# Changing a minibinder against a PIN domain protein

The target is a PIN domain-containing protein from the Terrabacteria group of bacteria, and the sequence here may be a single domain of it.

Target sequence: MTLVNKPARPAITTKDYELAAEFFNTCRRNGVQGSNTDFLICAVAHRRGYSIYTTDKDFENFRSYIPVVLY

Its site combines helices bearing Tyr17, Arg28, Asn36, Thr37, Leu40 and Ile41, a strand from Ser51 to Tyr53, and loops that include Pro7 to Pro10 and Tyr50. The binder has 94 residues.

Starting design: SEEERARLERLREEAEAELAELRAARDALEEPDDELDDLIEMFESAIAEIEEAIRSPKKVYLIRPGDVEPIEVDPDFFKFFLAILRRRARRYLA

Backbone model:
Amino acid sequence: MTLVNKPARPAITTKDYELAAEFFNTCRRNGVQGSNTDFLICAVAHRRGYSIYTTDKDFENFRSYIPVVLY
Amino acid sequence: SEEERARLERLREEAEAELAELRAARDALEEPDDELDDLIEMFESAIAEIEEAIRSPKKVYLIRPGDVEPIEVDPDFFKFFLAILRRRARRYLA
Repeated sequence: MTLVNKPARPAITTKDYELAAEFFNTCRRNGVQGSNTDFLICAVAHRRGYSIYTTDKDFENFRSYIPVVLY
Repeated sequence: SEEERARLERLREEAEAELAELRAARDALEEPDDELDDLIEMFESAIAEIEEAIRSPKKVYLIRPGDVEPIEVDPDFFKFFLAILRRRARRYLA
């Protein structure tokens, strides 16, 4: 199932949103809370090979269950 | 922007109506449904995030050698995310 891509969005694709939803569900099933914004960041970073720079300590909690690389 | 705010408020209102339908569906069940419970929680989280984005747009930075990229949380982010949730929720929504 695929959303229509938007040519005006430079960095975020439909697959990023789909992966973010999967990350949200995975963490939530394991008792780890995070926002949809957090998981979109994780999805974009993972699919593009970026590390994440943030002061939000919640990202350390995600690393146990989804592929997060912190800067 | 005022256009982005108006779009966010419309998305919030639509998501709240759908959340009410999902909660009614849950209340009608005699046994818990884990998928429905997950969807309700995801809608609740999305609504709270839309409300926060209306008050305080935010950016986060992604880093690789030679590049730093912000991510903006805007109306299209929520539109597409909600569409994915609605697809999963179809059998529970009228």

The structures are modelled, so every effect on binding is a prediction rather than a measurement. Each candidate is made from the working design, the best so far, and compared with it.

## The binder's strands and the loop before them

Candidate 1 changes the binder's lysine 58 to glutamate, in a loop. The starting design has no reliable placement on the target, so its residues have no contacts to assign. Predicted affinity is lower, and the change is dropped. This version has no reliable placement either, leaving the cost of the charge reversal unexplained.

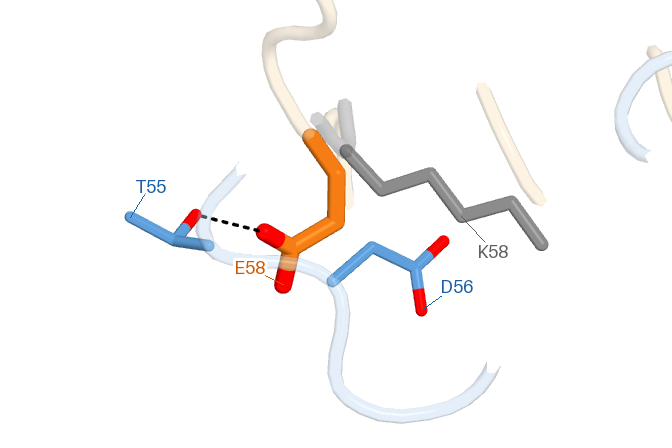
Lysine 58 to glutamate near target Thr55 and Asp56, with the old binder overlaid on the new pose; old side chains are gray, new ones orange and target residues blue. Each close-up shows one of several predicted models, with close polar atoms joined by dashes; the text goes by what most predictions agree on, which may be fewer bonds.

Candidate 2 takes arginine 64 to valine, putting a small branched side chain in the first strand. The prediction hardly moves. The position on the target stays uncertain, and arginine remains.

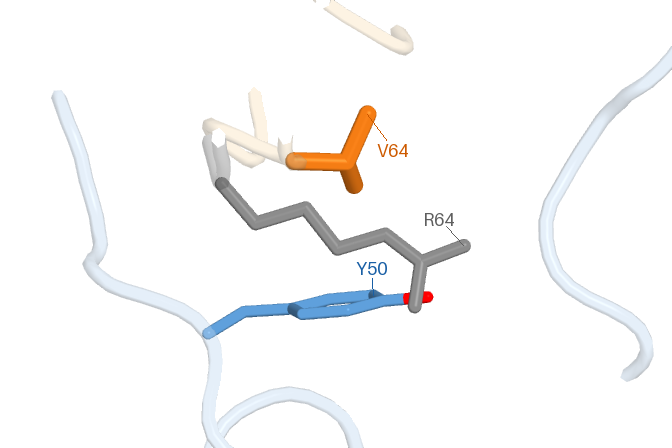
Arginine 64 to valine, with target Tyr50.

In the second strand, candidate 3 shortens glutamate 72 to aspartate while preserving its charge. It comes out about level in the prediction, still without a defined interface, and is set aside.

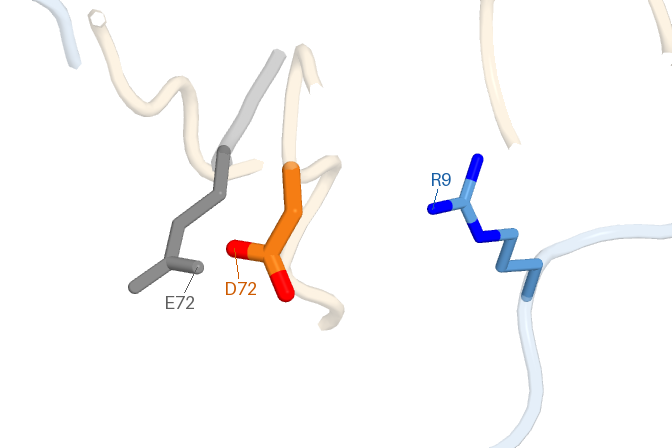
Glutamate 72 to aspartate beside target Arg9, the old binder overlaid on the new pose.

Candidate 4 enlarges isoleucine 63 to tryptophan in the first strand. It falls behind in the prediction, so isoleucine stays. Tryptophan is bulkier and lacks the beta branching that suits strands, but no dependable contacts show whether either matters.

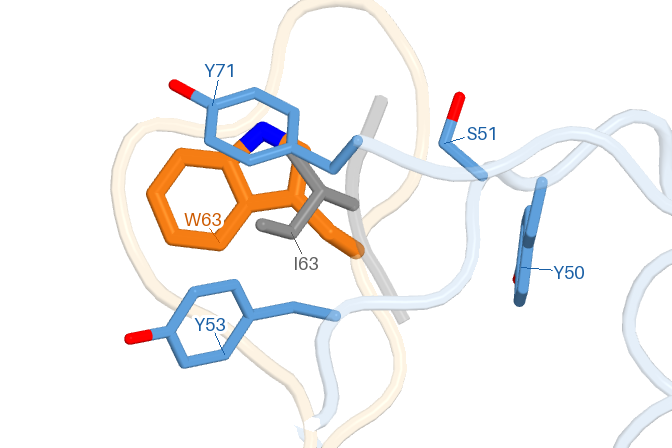
Isoleucine 63 to tryptophan, with target Tyr50, Ser51, Tyr53 and Tyr71.

## The second and third helices and a linking loop

Candidate 5 changes serine 45 to proline in the binder's second helix, and phenylalanine 80 to methionine and arginine 90 to histidine in its third. Predicted affinity is about the same. Proline usually strains a helix, though an unresolved complex says little about that. None of the three is kept.

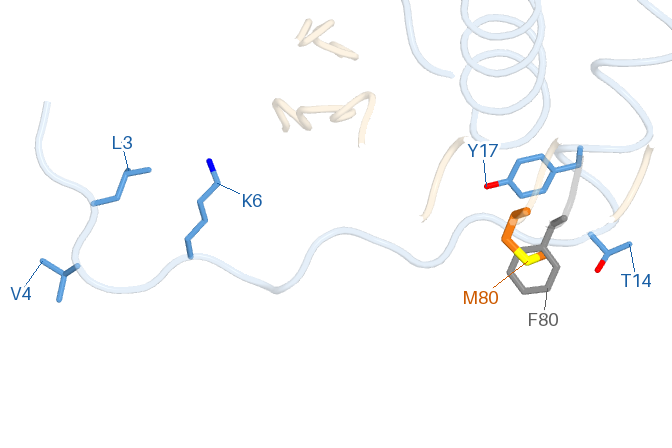
Phenylalanine 80 to methionine, with target Leu3, Val4, Lys6, Thr14 and Tyr17.

Candidate 6 pairs glutamate 49 to lysine, in the second helix, with phenylalanine 80 to valine. The pair comes out behind in the prediction and is discarded. With docking still uncertain, the reversed charge and the lost ring cannot be weighed separately.

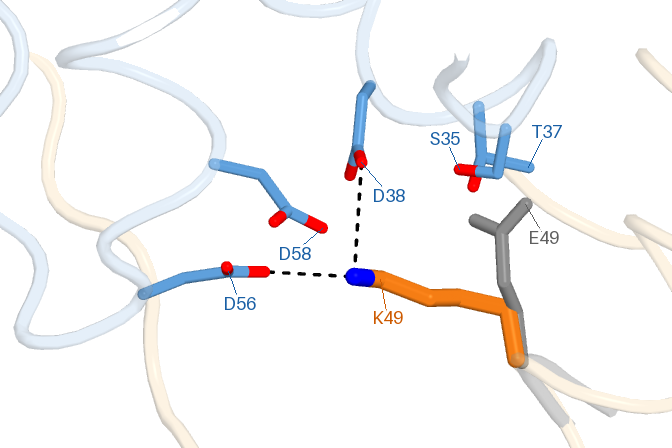
Glutamate 49 to lysine near target Ser35, Thr37, Asp38, Asp56 and Asp58, the old binder overlaid on the new pose.

Candidate 7 adds a little bulk to the second helix, changing alanine 46 to valine. This makes no clear difference to predicted affinity or to the uncertain placement, and alanine stays.

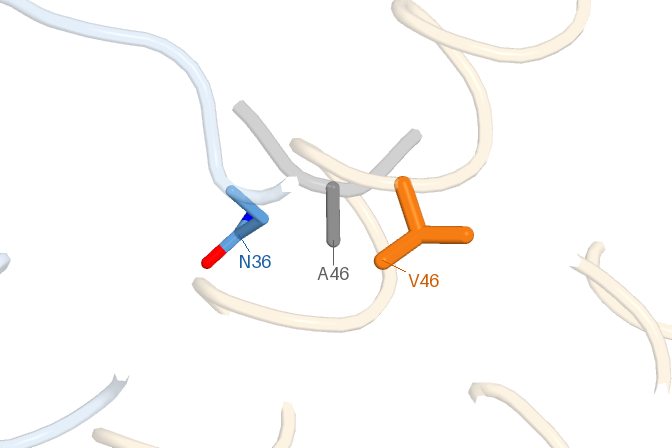
Alanine 46 to valine, with target Asn36.

In the loop after the second strand, candidate 8 changes aspartate 74 to asparagine, removing a charge. The prediction is roughly even. No trustworthy interface appears, and the change is left out.

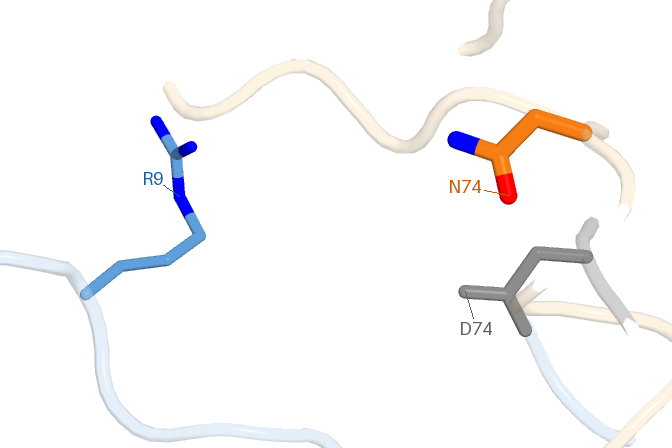
Aspartate 74 to asparagine, with target Arg9.

Candidate 9 combines aspartate 38 to glycine and glutamate 49 to phenylalanine in the second helix with arginine 88 to lysine in the third. Predicted affinity is lower, and the starting design stands. Glycine may loosen the helix, but there are no reliable contacts to single out a cause.

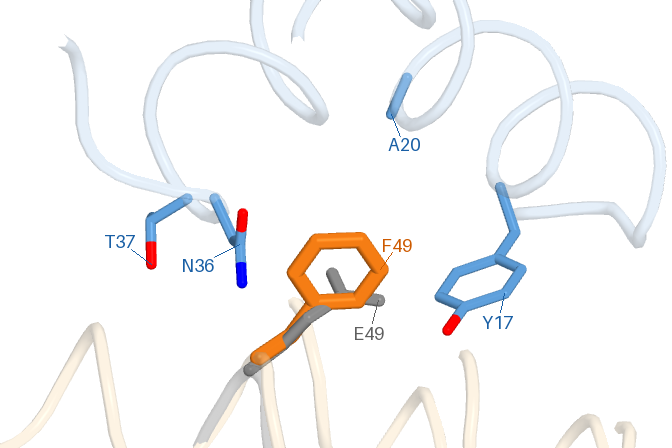
Glutamate 49 to phenylalanine near target Tyr17, Ala20, Asn36 and Thr37, the old binder overlaid on the new pose.

## The second strand and the helix facing Asn36

Candidate 10 changes proline 70 to glutamate in the second strand, where the proline has no assignable partner. It comes out ahead in the prediction and becomes the working design. The binder now has a credible placement, although Glu70 only grazes target Arg9. Glutamate supplies the backbone NH that proline lacks, so a more regular strand may be the reason.

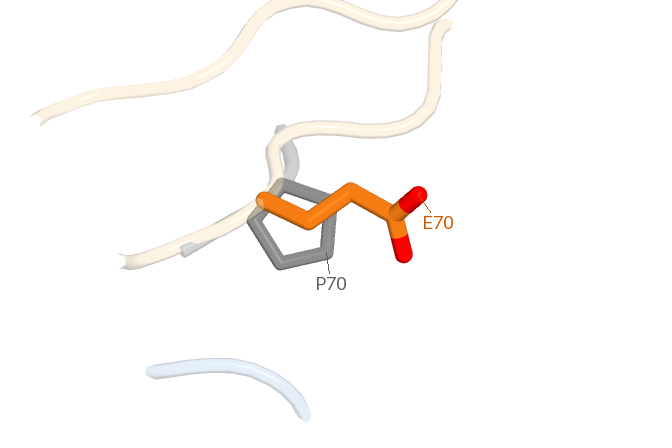
Proline 70 to glutamate, with no target residue near enough to draw.

Candidate 11 changes aspartate 38 to glutamate, methionine 42 to glycine and glutamate 49 to aspartate, all in the second helix. Binder Asp38 rests on target Asn25 and forms salt bridges with Arg28 and Arg29. Met42 lies against target Ala21 and Phe24, with a backbone hydrogen bond to Asn36. Glu49 sits against target Ser35 and Asn36 and hydrogen-bonds to Asn36 and Thr37, including their backbones.

Predicted affinity is lower, and the set is dropped. The placement becomes uncertain again, perhaps because several supports along one helix are disturbed at once.

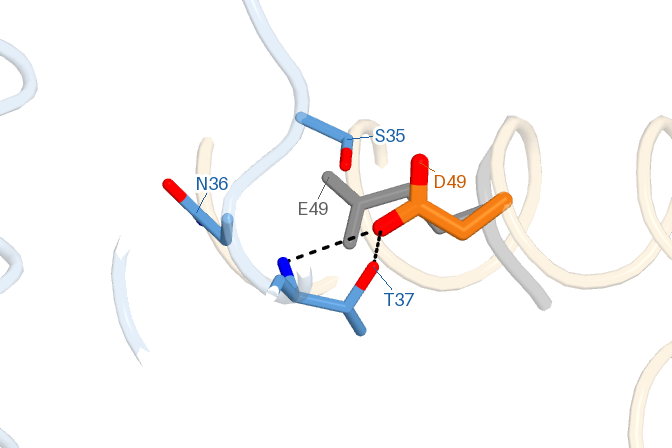
Glutamate 49 to aspartate, with target Ser35, Asn36 and Thr37.

Candidate 12 takes methionine 42 to asparagine, glutamate 69 to alanine and isoleucine 84 to arginine. Met42 has the contacts just described, Glu69 in the second strand leans on target Pro10 and Tyr50, and Ile84 in the third helix meets target Tyr17. The prediction puts this candidate ahead, and all three changes enter the working design.

Ala69 keeps both partners, while Asn42 only brushes target Phe24 and Arg28, and Arg84 has no persistent partner. Binder Arg64 gains a hydrogen bond to target Tyr50, and binder Val68 settles against Pro7 and pairs its backbone with Ala8. Meanwhile, binder Asp38 loses Asn25 and Arg29, and binder Glu41 leaves Arg28. Better seating of the strands may outweigh these helix losses, though no single change can be credited.

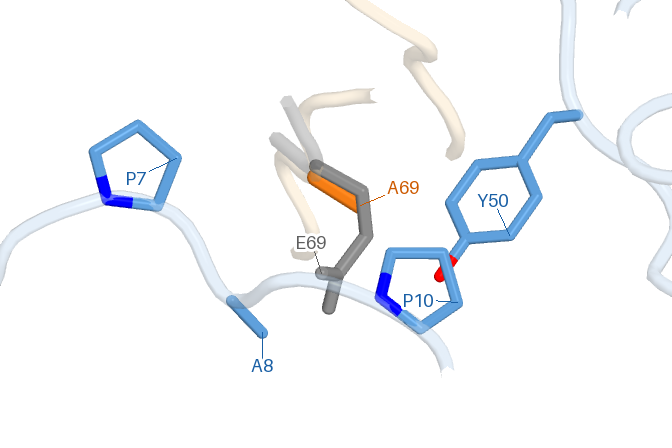
Glutamate 69 to alanine, with target Pro7, Ala8, Pro10 and Tyr50.

## Around the target's Tyr17, Arg28 and Leu40

Candidate 13 changes glutamate 49 to histidine, phenylalanine 77 to glutamine and phenylalanine 80 to methionine. Glu49 hydrogen-bonds to target Asn36 and the Thr37 backbone. In the third helix, Phe77 covers target Ile12, Thr37 and Leu40, and Phe80 lies on Tyr17. This candidate comes out far behind in the prediction and is rejected. It has no reliable placement, plausibly because a polar anchor and hydrophobic packing are weakened together.

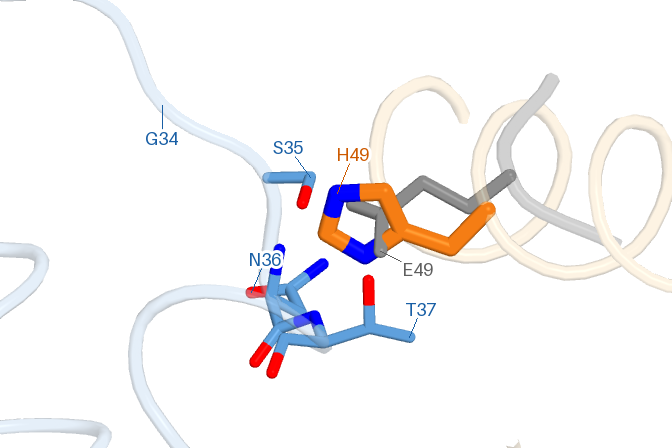
Glutamate 49 to histidine near target Gly34, Ser35, Asn36 and Thr37, the variant overlaid on the earlier design's pose.

Candidate 14 changes asparagine 42 to aspartate and phenylalanine 77 to isoleucine. Asn42 is in marginal contact with target Phe24 and Arg28, and Phe77 sits on Ile12, Thr37 and Leu40. Predicted affinity is much higher, and both changes are carried forward.

Asp42 forms a salt bridge with target Arg28. Ile77 keeps Ile12 and Leu40, and binder Phe81 now reaches Thr37 and Leu40. Binder Lys58 loses a salt bridge to target Asp56, and binder Glu72 stops packing against Arg9. The new charge pair and room made for Phe81 could each explain the gain, but neither change is tested alone.

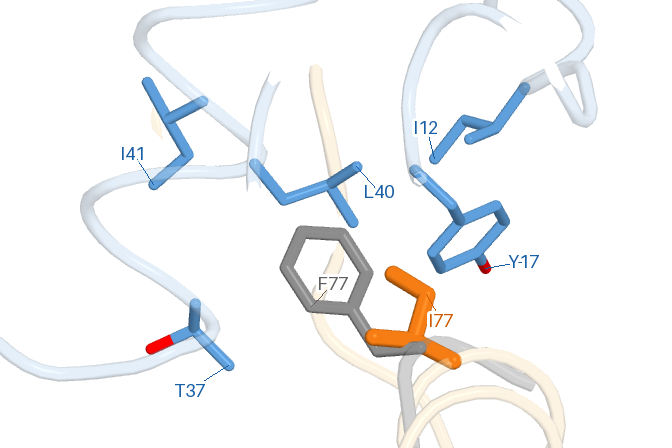
Phenylalanine 77 to isoleucine, with target Ile12, Tyr17, Thr37, Leu40 and Ile41.

## Around the target's Thr37, Asp38 and Pro10

Candidate 15 changes serine 45 to glutamine, lysine 58 to histidine and aspartate 76 to glutamate. Ser45 has no regular partner, Lys58 forms a salt bridge with target Asp38, and Asp76 in the third helix skims target Tyr17. The candidate lands behind in the prediction and is not kept.

His58 makes no lasting contact, Gln45 just reaches target Gly34, Ser35 and Asn36, and Glu76 still skims Tyr17. Binder Arg88 also ends up near target Arg28, a like charge. The lost salt bridge and this repulsion are both plausible costs.

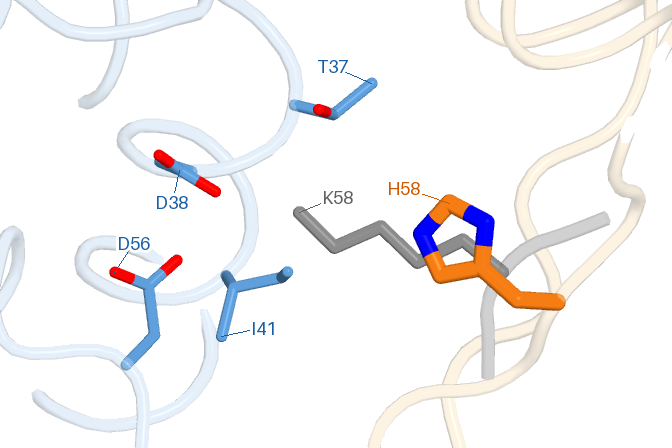
Lysine 58 to histidine, with target Thr37, Asp38, Ile41 and Asp56.

Candidate 16 changes only glutamate 49 to aspartate. Glu49 rests on target Ser35 and Asn36 and hydrogen-bonds to the side chains and backbones of Asn36 and Thr37. With aspartate, predicted affinity is lower, so glutamate stays. Asp49 retains Ser35 and the bonds to Asn36, but loses its packing on Asn36 and its bonds to Thr37. The charge is unchanged, which suggests that reach matters here.

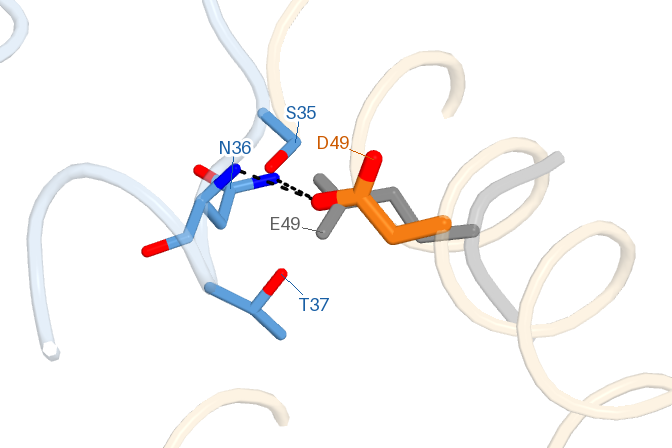
Glutamate 49 to aspartate as a single change, with target Ser35, Asn36 and Thr37.

Candidate 17 takes alanine 69 to isoleucine, valine 73 to histidine and isoleucine 77 to histidine. Ala69 fits against target Ala8, Pro10 and Tyr50, Val73 in the loop touches Thr37, and Ile77 contacts Ile12 and Leu40. Predicted affinity is much lower, and the working design is unchanged.

Both histidines keep their predecessors' partners, while Ile69 retains Tyr50 but trades Ala8 and Pro10 for Arg9. Binder Glu49 loses a hydrogen bond to target Thr37, and binder Tyr61 leaves Pro7. Binder Lys58 regains Asp56, Val60 meets Thr54, and Lys59 moves away from the like-charged Arg9, yet these do not compensate. Crowding at 69 and polar rings on hydrophobic surface may both contribute.

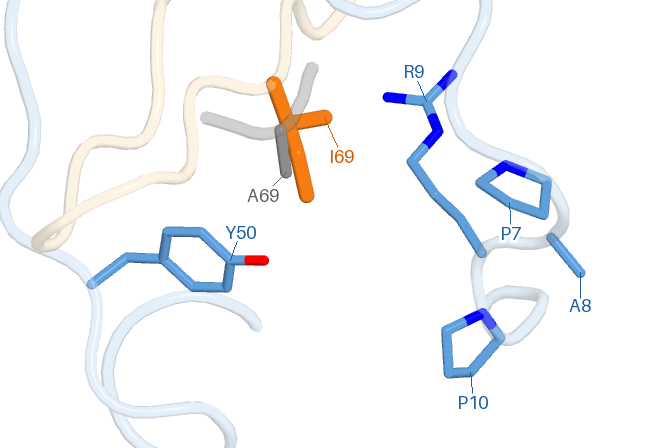
Alanine 69 to isoleucine, with target Pro7, Ala8, Arg9, Pro10 and Tyr50.

## The whole interface

The best design is candidate 14, which carries Asp42, Ala69, Glu70, Ile77 and Arg84. Its predicted affinity is far higher than the starting design's, and its interface is modelled with confidence.

Final design: SEEERARLERLREEAEAELAELRAARDALEEPDDELDDLIEDFESAIAEIEEAIRSPKKVYLIRPGDVAEIEVDPDIFKFFLARLRRRARRYLA

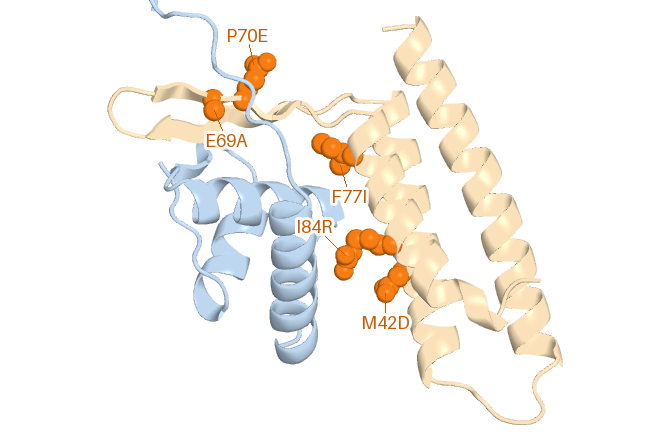
The final complex, with the target pale blue, the binder pale orange and side chains that differ from the start as orange spheres.

The predictions favor a binder whose strands pair with the target's backbone: Tyr61 with target Tyr53, Ile63 with Ser51, and Val68 and Glu70 with Ala8. Position 70 does better with glutamate than proline, and in the final model both it and Glu72 form salt bridges with target Arg9. A small side chain suffices at 69, while binder Arg64 and Asp67 hydrogen-bond to target Tyr50.

The modelled hydrophobic contacts call for aliphatic side chains at binder 60, 62 and 71, over target Ile41, Val44, Ala45 and Ile52. Isoleucine at 77 and phenylalanines at 78, 80 and 81 together cover target Ile12, Tyr17, Thr37 and Leu40, though several of these positions are never varied. Around them, the predictions favor a full-length glutamate at 49 for target Asn36 and Thr37, an acid at 42 for Arg28, and lysine at 58 for Asp38.

They argue against shortening Glu49, putting glutamate at 58 or tryptophan at 63 and, on the weaker evidence of combined changes, placing polar side chains at 77 or bulk at 69.